# Reshaping a nanobody against a DUF4087 protein

Our starting design was a 119-residue nanobody, modelled with its three CDR loops lying mostly across the strands of its target, a DUF4087 domain-containing protein from Burkholderiaceae. Every structure and binding effect I describe came from computation, not from an experiment.

The target, possibly one domain of the protein: MKNITIATALLSALLATTTSAHAETRCGWLQNGGTHGLDLFDRDGDWQIIGNNTAGNDAPPGFDQHMPATDEGRSCGCLTVDTNKATHRITRIYKGKLIPIQKCQADPSLKQWN

The starting nanobody: QVQLAETGGGLVQPGGARTLSCAASESVSSMLRIGWYRQAPGKPRELVAEIFQAGGINYGDSLKGRFTISRDNAANTVNLQMNNLAPEDTALYYCNAIVFRDGEMYDYWGQGTQVTVSS

Backbone model:
């Protein structure tokens, strides 16, 4: 009885904790590569928003409503998102804004992207 | 210029397995993304699998968990293990890399290697 209940609870808890569904705000470089995709480069690395050569068909939920408009190149911004840390993808966008480029240029946590 | 060279293509029986290898002229561990696309006759090119620099992996939706991508930093290759192959997997398989350099993203493609699954 105890072992069966523990095994069932552990499987349920593992499934509940394997996907991050908690919204988080991430700030950094919004790198618009055109057909190469759209990424957020932050202190934790490269987070994919739109994949390479997908024509945007893989845009996450909330993209059309909340992703700020960007030109090709880099912008500085903050996004409130869900992520999948195993795939390093943004899986939902709740809010987004551009901020002055000087904020990213002066941020020491972004030095790998200079 | 990054050069990408695919090997491992050929004819295979349905249900068979095959490993493709992509050798790169620059360090695979420094590439923003590196992976595999495929194109069957008359169809658009599609993502098979890719590895991010930080180690994240993205698979194409149609693979049903049959393919596994890995990066071998010592051999400087990215490998695609394909299992339980079906005629629908017949395609030209391309290695693709995205390199981030001096604030720019660069896209490189190999020549492709043909995988043919007999019906």
């Amino acid at each position: 009885m105890k072992n069966i209940t523990i095994a069932t609870a552990l499987l349920s808890a593992l499934l509940a904790t394997t996907t991050s569904a908690h919204a988080e705000t991430r700030c950094g470089w919004l790198q618009n590569g055109g057909t190469h995709g759209l990424d957020l480069f932050d202190r934790d690395g490269d987070w994919q928003i739109i994949g390479n050569n997908t024509a945007g068909n893989d845009a996450p939920p909330g993209f059309d409503q909340h992703m700020p408009a960007t030109d090709e190149g880099r912008s500085c911004g903050c996004l409130t998102v869900d992520t999948n840390k195993a795939t390093h993808r943004i899986t939902r966008i709740y809010k987004g804004k551009l901020i002055p480029i000087q904020k990213c240029q002066a941020d020491p946590s972004l030095k790998q992207w200079n | 210029q990054v050069q990408l060279a695919e090997t491992g293509g050929g004819l295979v029986q349905p249900g068979g397995a095959r490993t493709l290898s992509c050798a790169a002229s620059e360090s695979v561990s420094s590439m923003l993304r590196i992976g595999w696309y495929r194109q069957a006759p008359g169809k658009p090119r599609e993502l098979v699998a890719e590895i991010f620099q930080a180690g994240g992996i993205n698979y194409g939706d149609s693979l049903k968990g049959r393919f596994t991508i890995s990066r071998d930093n010592a051999a400087n290759t990215v490998n695609l293990q394909m299992n339980n192959l079906a005629p629908e997997d017949t395609a030209l398989y391309y290695c693709n890399a995205i390199v981030f350099r001096d604030g720019e993203m660069y896209d490189y493609w190999g020549q492709g290697t043909q995988v043919t699954v007999s019906s």

Numbering runs sequentially along each chain, without an antibody scheme. In CDR1, L32 lay against target F41, D46 and W113, while R33 made a salt bridge with target D39 and a hydrogen bond to the backbone of target H36. Framework Y37 bonded to the backbone of target N52. CDR2 met target Q48 and H88, and CDR3 covered target Q31, H36, F41 and W113.

All mutations were in the binder. Each candidate was built on, and compared with, the best design so far, which I call the reference.

## L32→N + R33→N + G103→W

The way I see it, L32→N + R33→N + G103→W was a large predicted loss for binding. No reliable pose emerged. Asparagine offers neither leucine's greasy surface for target F41 and W113 nor arginine's charge for target D39, though the bulky tryptophan could also have mattered.

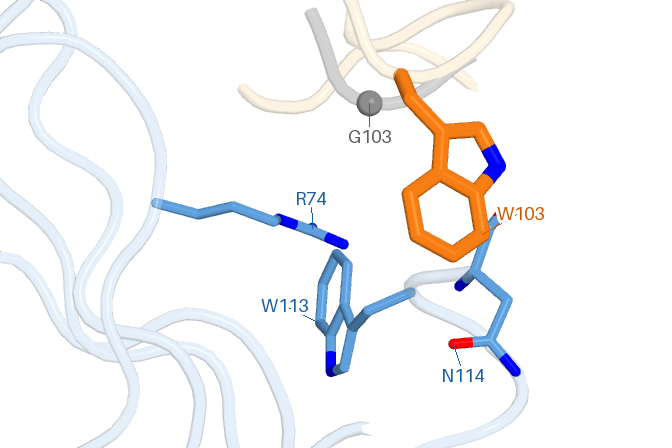
G103→W overlaid on the earlier pose near target R74, W113 and N114, with the old side chain gray, the new one orange and target residues blue. Dashes in these pictures mark polar contacts in a single prediction; only those that persist from model to model count as bonds in the text.

## L32→Y + D102→N + M105→T

For L32→Y + D102→N + M105→T, the predicted effect was strongly unfavorable, and the placement became uncertain. Tyrosine may have been too large for leucine's place against target F41, D46 and W113. Binder M105 had rested on target Q31, whereas D102 had no lasting partner.

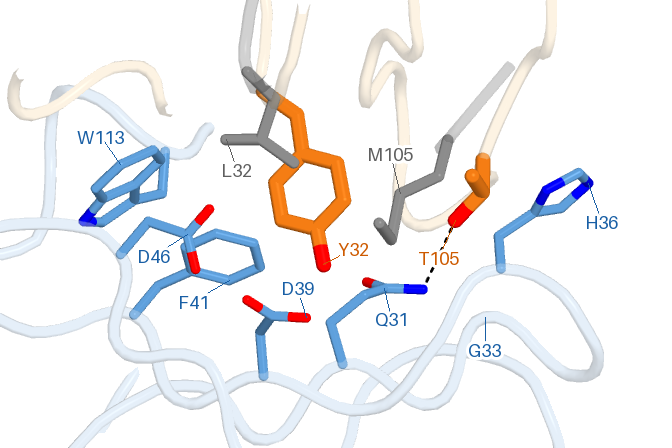
L32→Y and M105→T with target Q31, H36, F41 and W113.

## N96→S + F100→W + G103→Y

With N96→S + F100→W + G103→Y, the modelled interface was likely worse than the reference's. Binder N96 and G103 had only grazed the target, but F100 had sat against target F41 and W113. Two larger rings might have crowded CDR3, although I had no dependable pose to check.

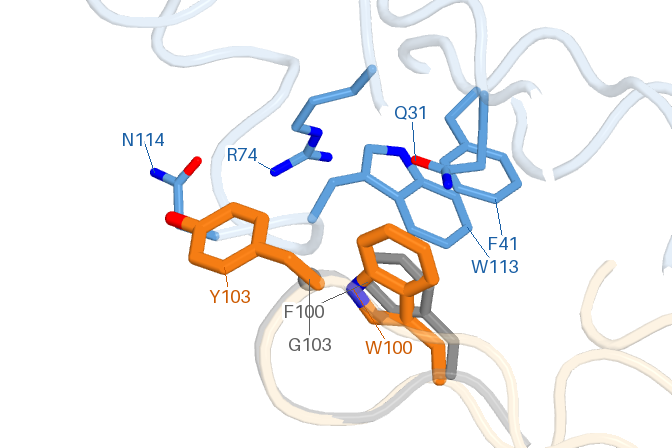
F100→W and G103→Y with target Q31, F41, R74 and W113.

## G56→E + F100→Y

The binder was altered by G56→E + F100→Y, and its predicted grip loosened. CDR2 gained a charge where glycine had skimmed target A86, T87 and H88, and the ring facing target F41 gained a hydroxyl. Without a settled pose, I could not separate the two.

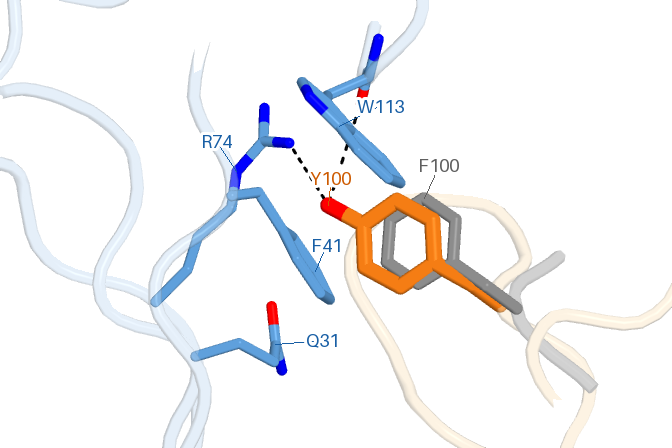
F100→Y with target Q31, F41, R74 and W113.

## F52→G + A54→M + F100→L

As I read it, F52→G + A54→M + F100→L was a predicted gain for binding, and it became the reference. Glycine gave up the ring's contacts with target Q48 and H88, but the longer methionine kept target H88 and reached G45. Leucine stayed on target F41.

Elsewhere, binder R33 added a salt bridge to target D46 and G103 a backbone hydrogen bond to target Q31, while I98 slipped off target H36. Shedding two rings may have let the loops settle, but no single mutation can take the credit.

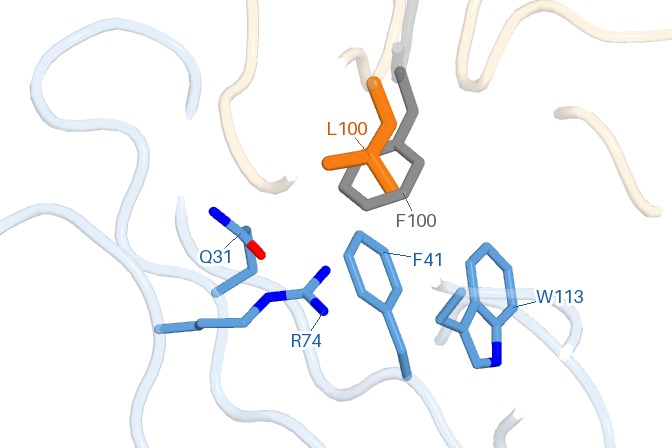
F100→L with target Q31, F41, R74 and W113.

## E104→G + M105→T

The forecast for E104→G + M105→T was favorable, and both were carried forward. In CDR3, position 104 only brushed target Q31, before and after. Methionine had spread across target Q31, G33, H36 and D39. Threonine covered just Q31 and H36, but added a hydrogen bond to that histidine, so a small polar group plausibly suited this polar patch.

Binder R33 lost its bridge to target D46 but leaned on target N52, and binder Y37 bonded to target N53.

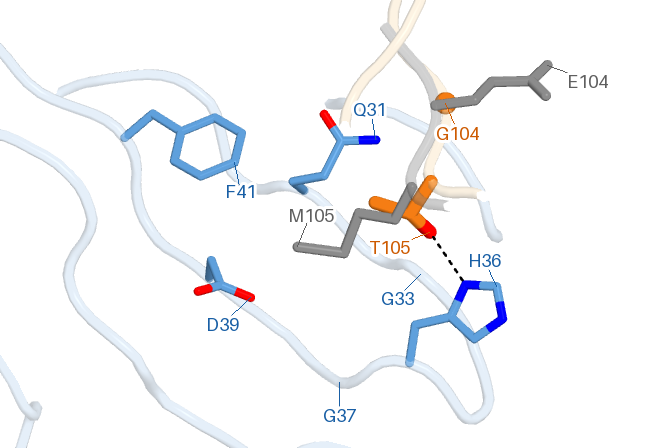
M105→T and E104→G with target Q31, G33, H36 and D39.

## D102→N + G103→P + Y106→W

After D102→N + G103→P + Y106→W, the computed interface was likely far worse than the reference's, with no convincing pose. Of these CDR3 residues, only G103 had held a steady contact, through its backbone to target Q31. Proline restricts a backbone, but the cause remained open.

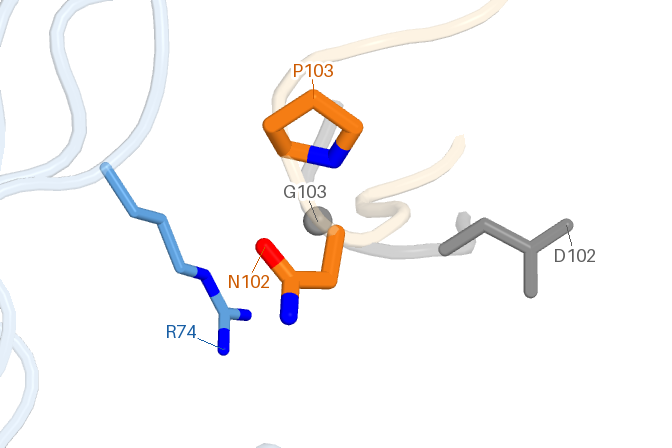
G103→P and D102→N near target R74.

## N58→Q + I98→L + T105→E

Under N58→Q + I98→L + T105→E, the predicted grip loosened sharply. Glutamine kept the hydrogen bond to target R89 but dropped Q48, leucine lost target N52, and glutamate lost target H36. Binder D107 picked up a bond to that histidine, but R33 lost its own, and both R33 and E50 let go of target N52. I suspect this polar network needed closely fitting shapes.

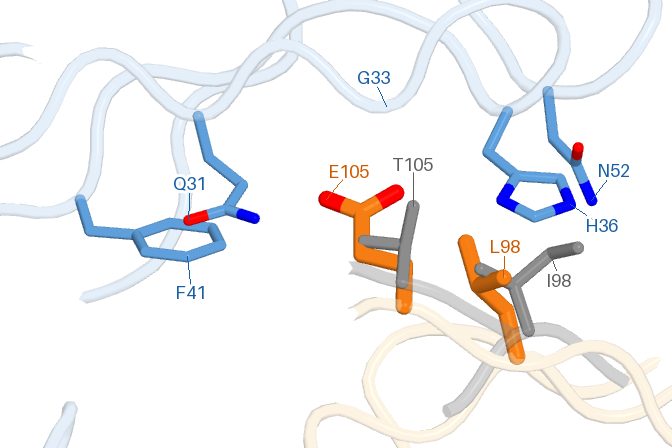
T105→E and I98→L with target Q31, H36 and N52.

## M54→K + I98→L + T105→S

To my eye, M54→K + I98→L + T105→S was a heavy predicted loss, leaving the pose unresolved. Lysine put a charge where methionine had lain along target G45, D46 and H88. The other mutations removed the beta-branched shapes that had fitted against target H36.

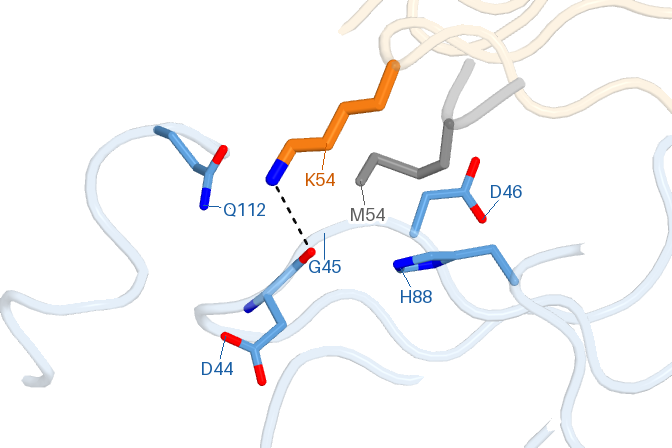
M54→K with target D44, G45, D46 and H88.

## R33→N + E50→L + L100→Y

R33→N + E50→L + L100→Y was computed to be very unfavorable, with no trustworthy placement. Binder R33 had bridged to target D39 and bonded to the backbone of target H36 and I50, work that short, neutral asparagine could hardly take over. Leucine could not replace binder E50's hydrogen bond to target N52, and tyrosine added bulk beside target F41.

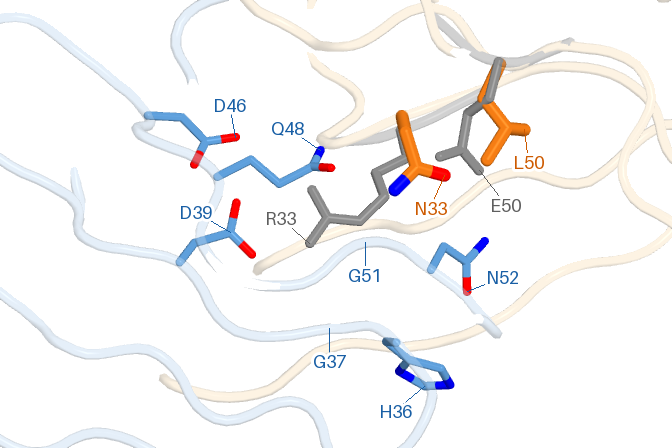
R33→N and E50→L overlaid on the earlier pose near target H36, D39, Q48 and N52.

## R33→Y + M54→S + Y106→N

With R33→Y + M54→S + Y106→N, the predicted interface fell far below the reference's and had no clear pose. Tyrosine is large but offers target D39 no positive charge, and serine lacks methionine's reach toward target H88. Binder Y106 had been marginal.

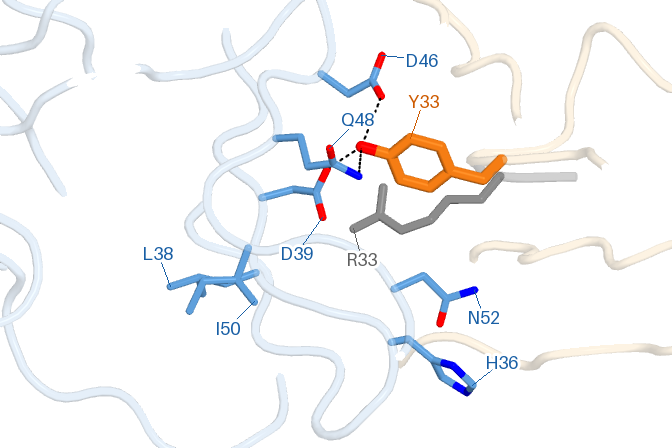
R33→Y with target H36, D39, I50 and N52.

## N58→E + T105→N + D107→T

The binder took on N58→E + T105→N + D107→T, and its expected grip weakened greatly. Binder N58 had bonded to target Q48 and R89, while T105 and D107 had flanked target H36. Glutamate might have paired with that arginine, but no stable arrangement appeared.

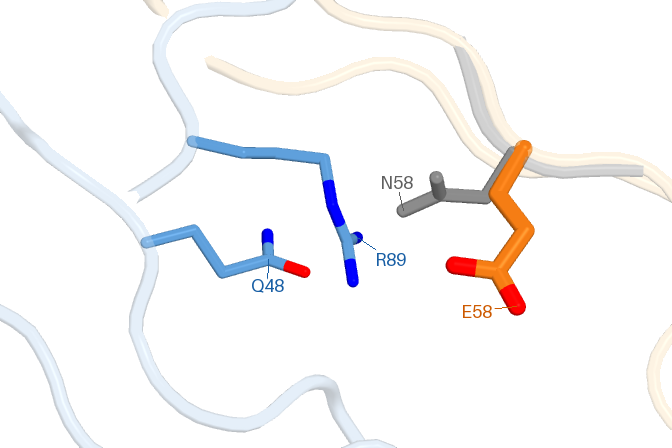
N58→E overlaid on the earlier pose near target Q48 and R89.

## M54→F + D102→R + G103→P

I count M54→F + D102→R + G103→P as a large predicted loss, with the pose in doubt. A rigid ring replaced the flexible methionine against target G45, D46 and H88, while CDR3 took a charge reversal and a stiffer backbone. Any of these could have contributed.

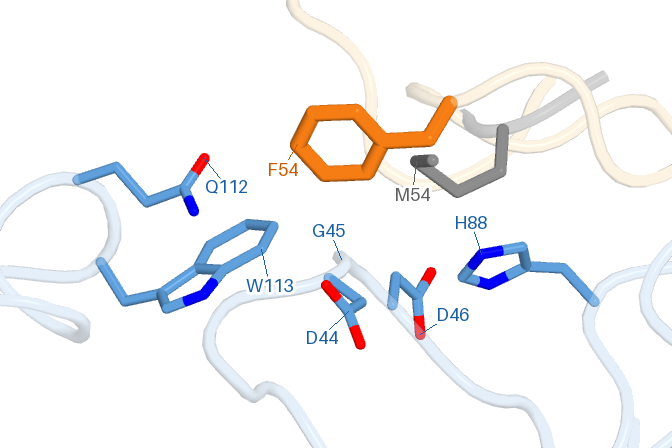
M54→F with target G45, D46, H88 and W113.

## G56→T + L100→Y + Y106→S

For G56→T + L100→Y + Y106→S, the prediction was essentially no effect, so the reference stayed. Threonine reached target Q48 and R89 and bonded to the backbone of T87. Tyrosine kept target F41 and W113 and bonded to R74 and the W113 backbone, while serine found no partner.

The pose shifted, however, costing binder R33 its bond to target H36 and binder Y37 its bond to target N53. Gains and losses seem to have cancelled.

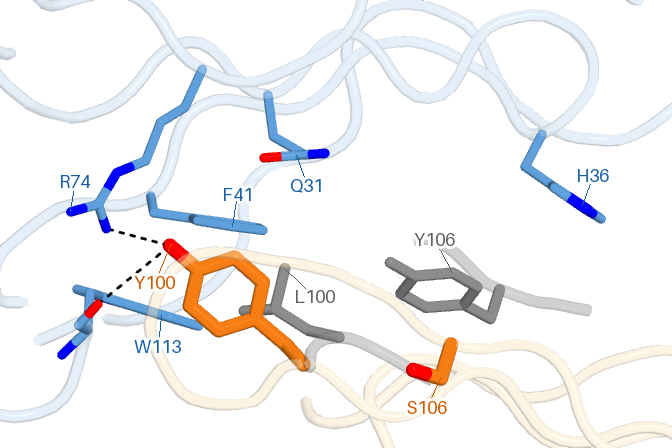
L100→Y and Y106→S with target H36, F41, R74 and W113.

## I98→V + Y106→L

After I98→V + Y106→L, the modelled interface was likely much worse than the reference's and could not be placed reliably. Valine trimmed a carbon from the side chain touching target H36 and N52, and Y106 had only grazed that histidine. Those contacts hardly explained so large an effect.

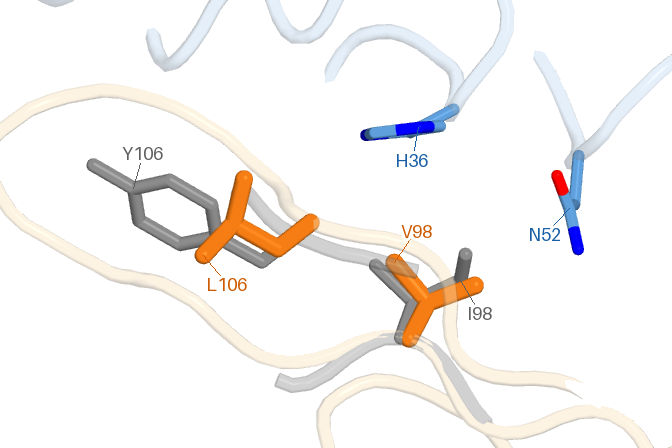
I98→V and Y106→L overlaid on the earlier pose near target H36 and N52.

## D102→N + G103→P

With D102→N + G103→P, the predicted grip slackened considerably. Yet asparagine bonded to target R74 and the W113 backbone and touched N114, and proline kept the backbone bond to target Q31. The cost may have lain elsewhere: binder L32 left target D46, L100 left target Q31, and T105 no longer nestled against target H36.

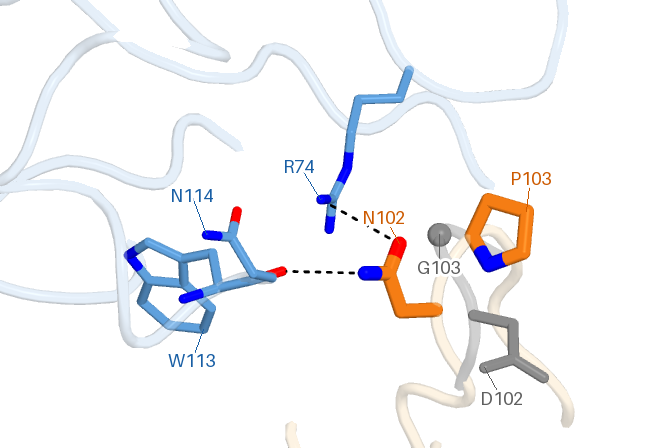
G103→P and D102→N with target R74, W113 and N114.

## G103→P + Y106→W

The way I see it, G103→P + Y106→W was a severe predicted loss. The loop was stiffened at its bond to target Q31 and enlarged beside target H36, and no credible pose remained to tell me which mattered.

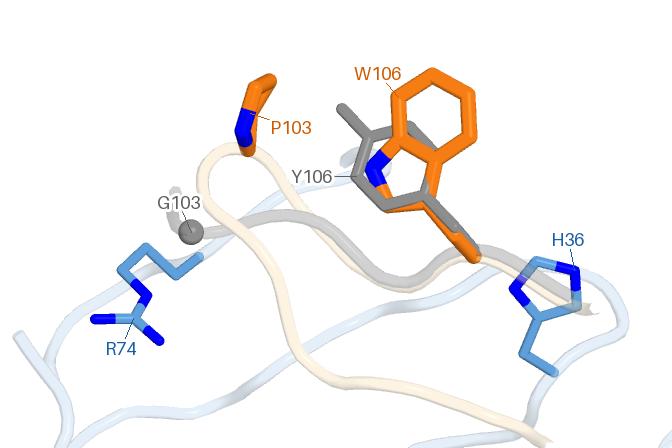
G103→P and Y106→W overlaid on the earlier pose near target H36 and R74.

## M54→R + L100→R

M54→R + L100→R was predicted to be highly unfavorable, again without a secure pose. Both replaced nonpolar packing, against target H88 and against target F41 and W113. Burying charge there was probably costly, even with target D46 nearby.

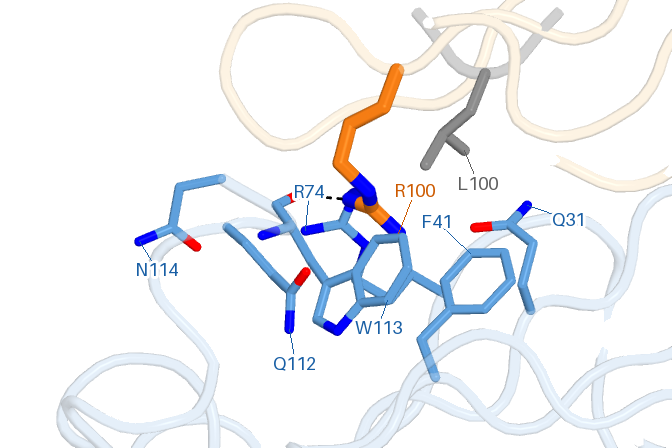
L100→R with target Q31, F41, R74 and W113.

## Q53→L + D102→N + G103→P

With Q53→L + D102→N + G103→P, the predicted interface was likely better than the reference's, and all three were kept. In CDR2, glutamine had only skimmed target W113, whereas leucine settled against it and D46. Asparagine rested on target R74 and N114, proline kept the bond to target Q31, and binder L32 left target D46.

Because the CDR3 pair alone had fared far worse, Q53→L made the difference in this background, perhaps by giving the tryptophan a nonpolar partner. It was never tried by itself.

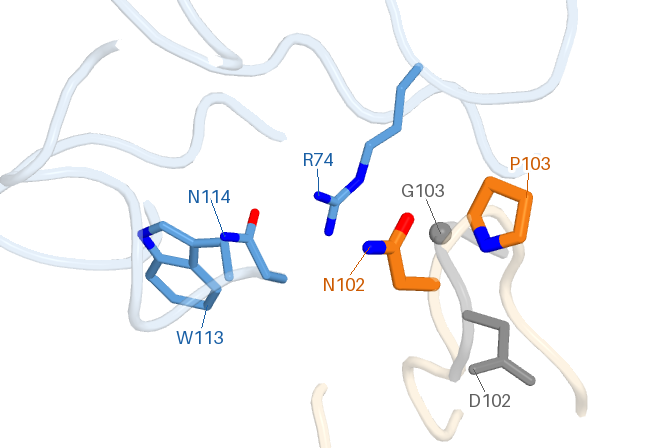
G103→P and D102→N with target R74, W113 and N114.

## The final design and the target's preferences

That candidate was the best overall, with a confidently modelled interface and a far better predicted fit than the start. It carried F52→G + Q53→L + A54→M + F100→L + D102→N + G103→P + E104→G + M105→T.

Its sequence: QVQLAETGGGLVQPGGARTLSCAASESVSSMLRIGWYRQAPGKPRELVAEIGLMGGINYGDSLKGRFTISRDNAANTVNLQMNNLAPEDTALYYCNAIVLRNPGTYDYWGQGTQVTVSS

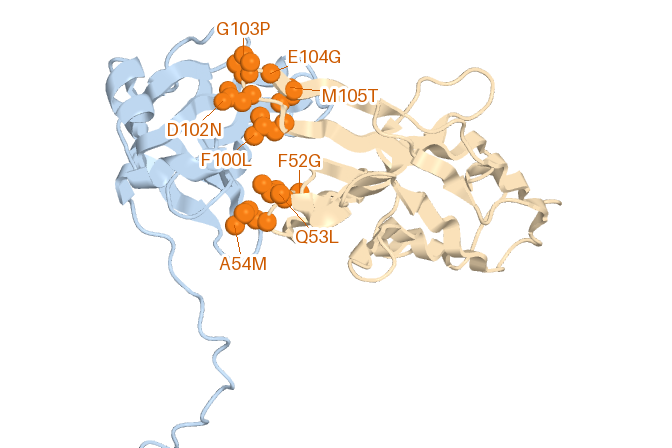
The whole final complex, with the target pale blue, the binder pale orange and side chains that differ from the start as orange spheres.

The predictions favored leucines at binder positions 32, 53 and 100 around target F41 and W113, and a flexible methionine at 54 against target G45, D46 and H88. Tyrosine at 100 was tolerated in one combination.

On the polar side, they favored arginine at binder 33 for target D39 and the H36 backbone, and hydrogen-bonding Y37, E50 and N96 around target N52. Target H36 suited binder I98, T105 and D107, and target Q31 took a backbone bond from binder position 103.

The predictions argued against replacing binder R33, reshaping I98 or T105, putting positive charge at 54 or 100, and using proline at 103 without leucine at 53. Since the mutations always came in groups, those warnings are inferences about combinations.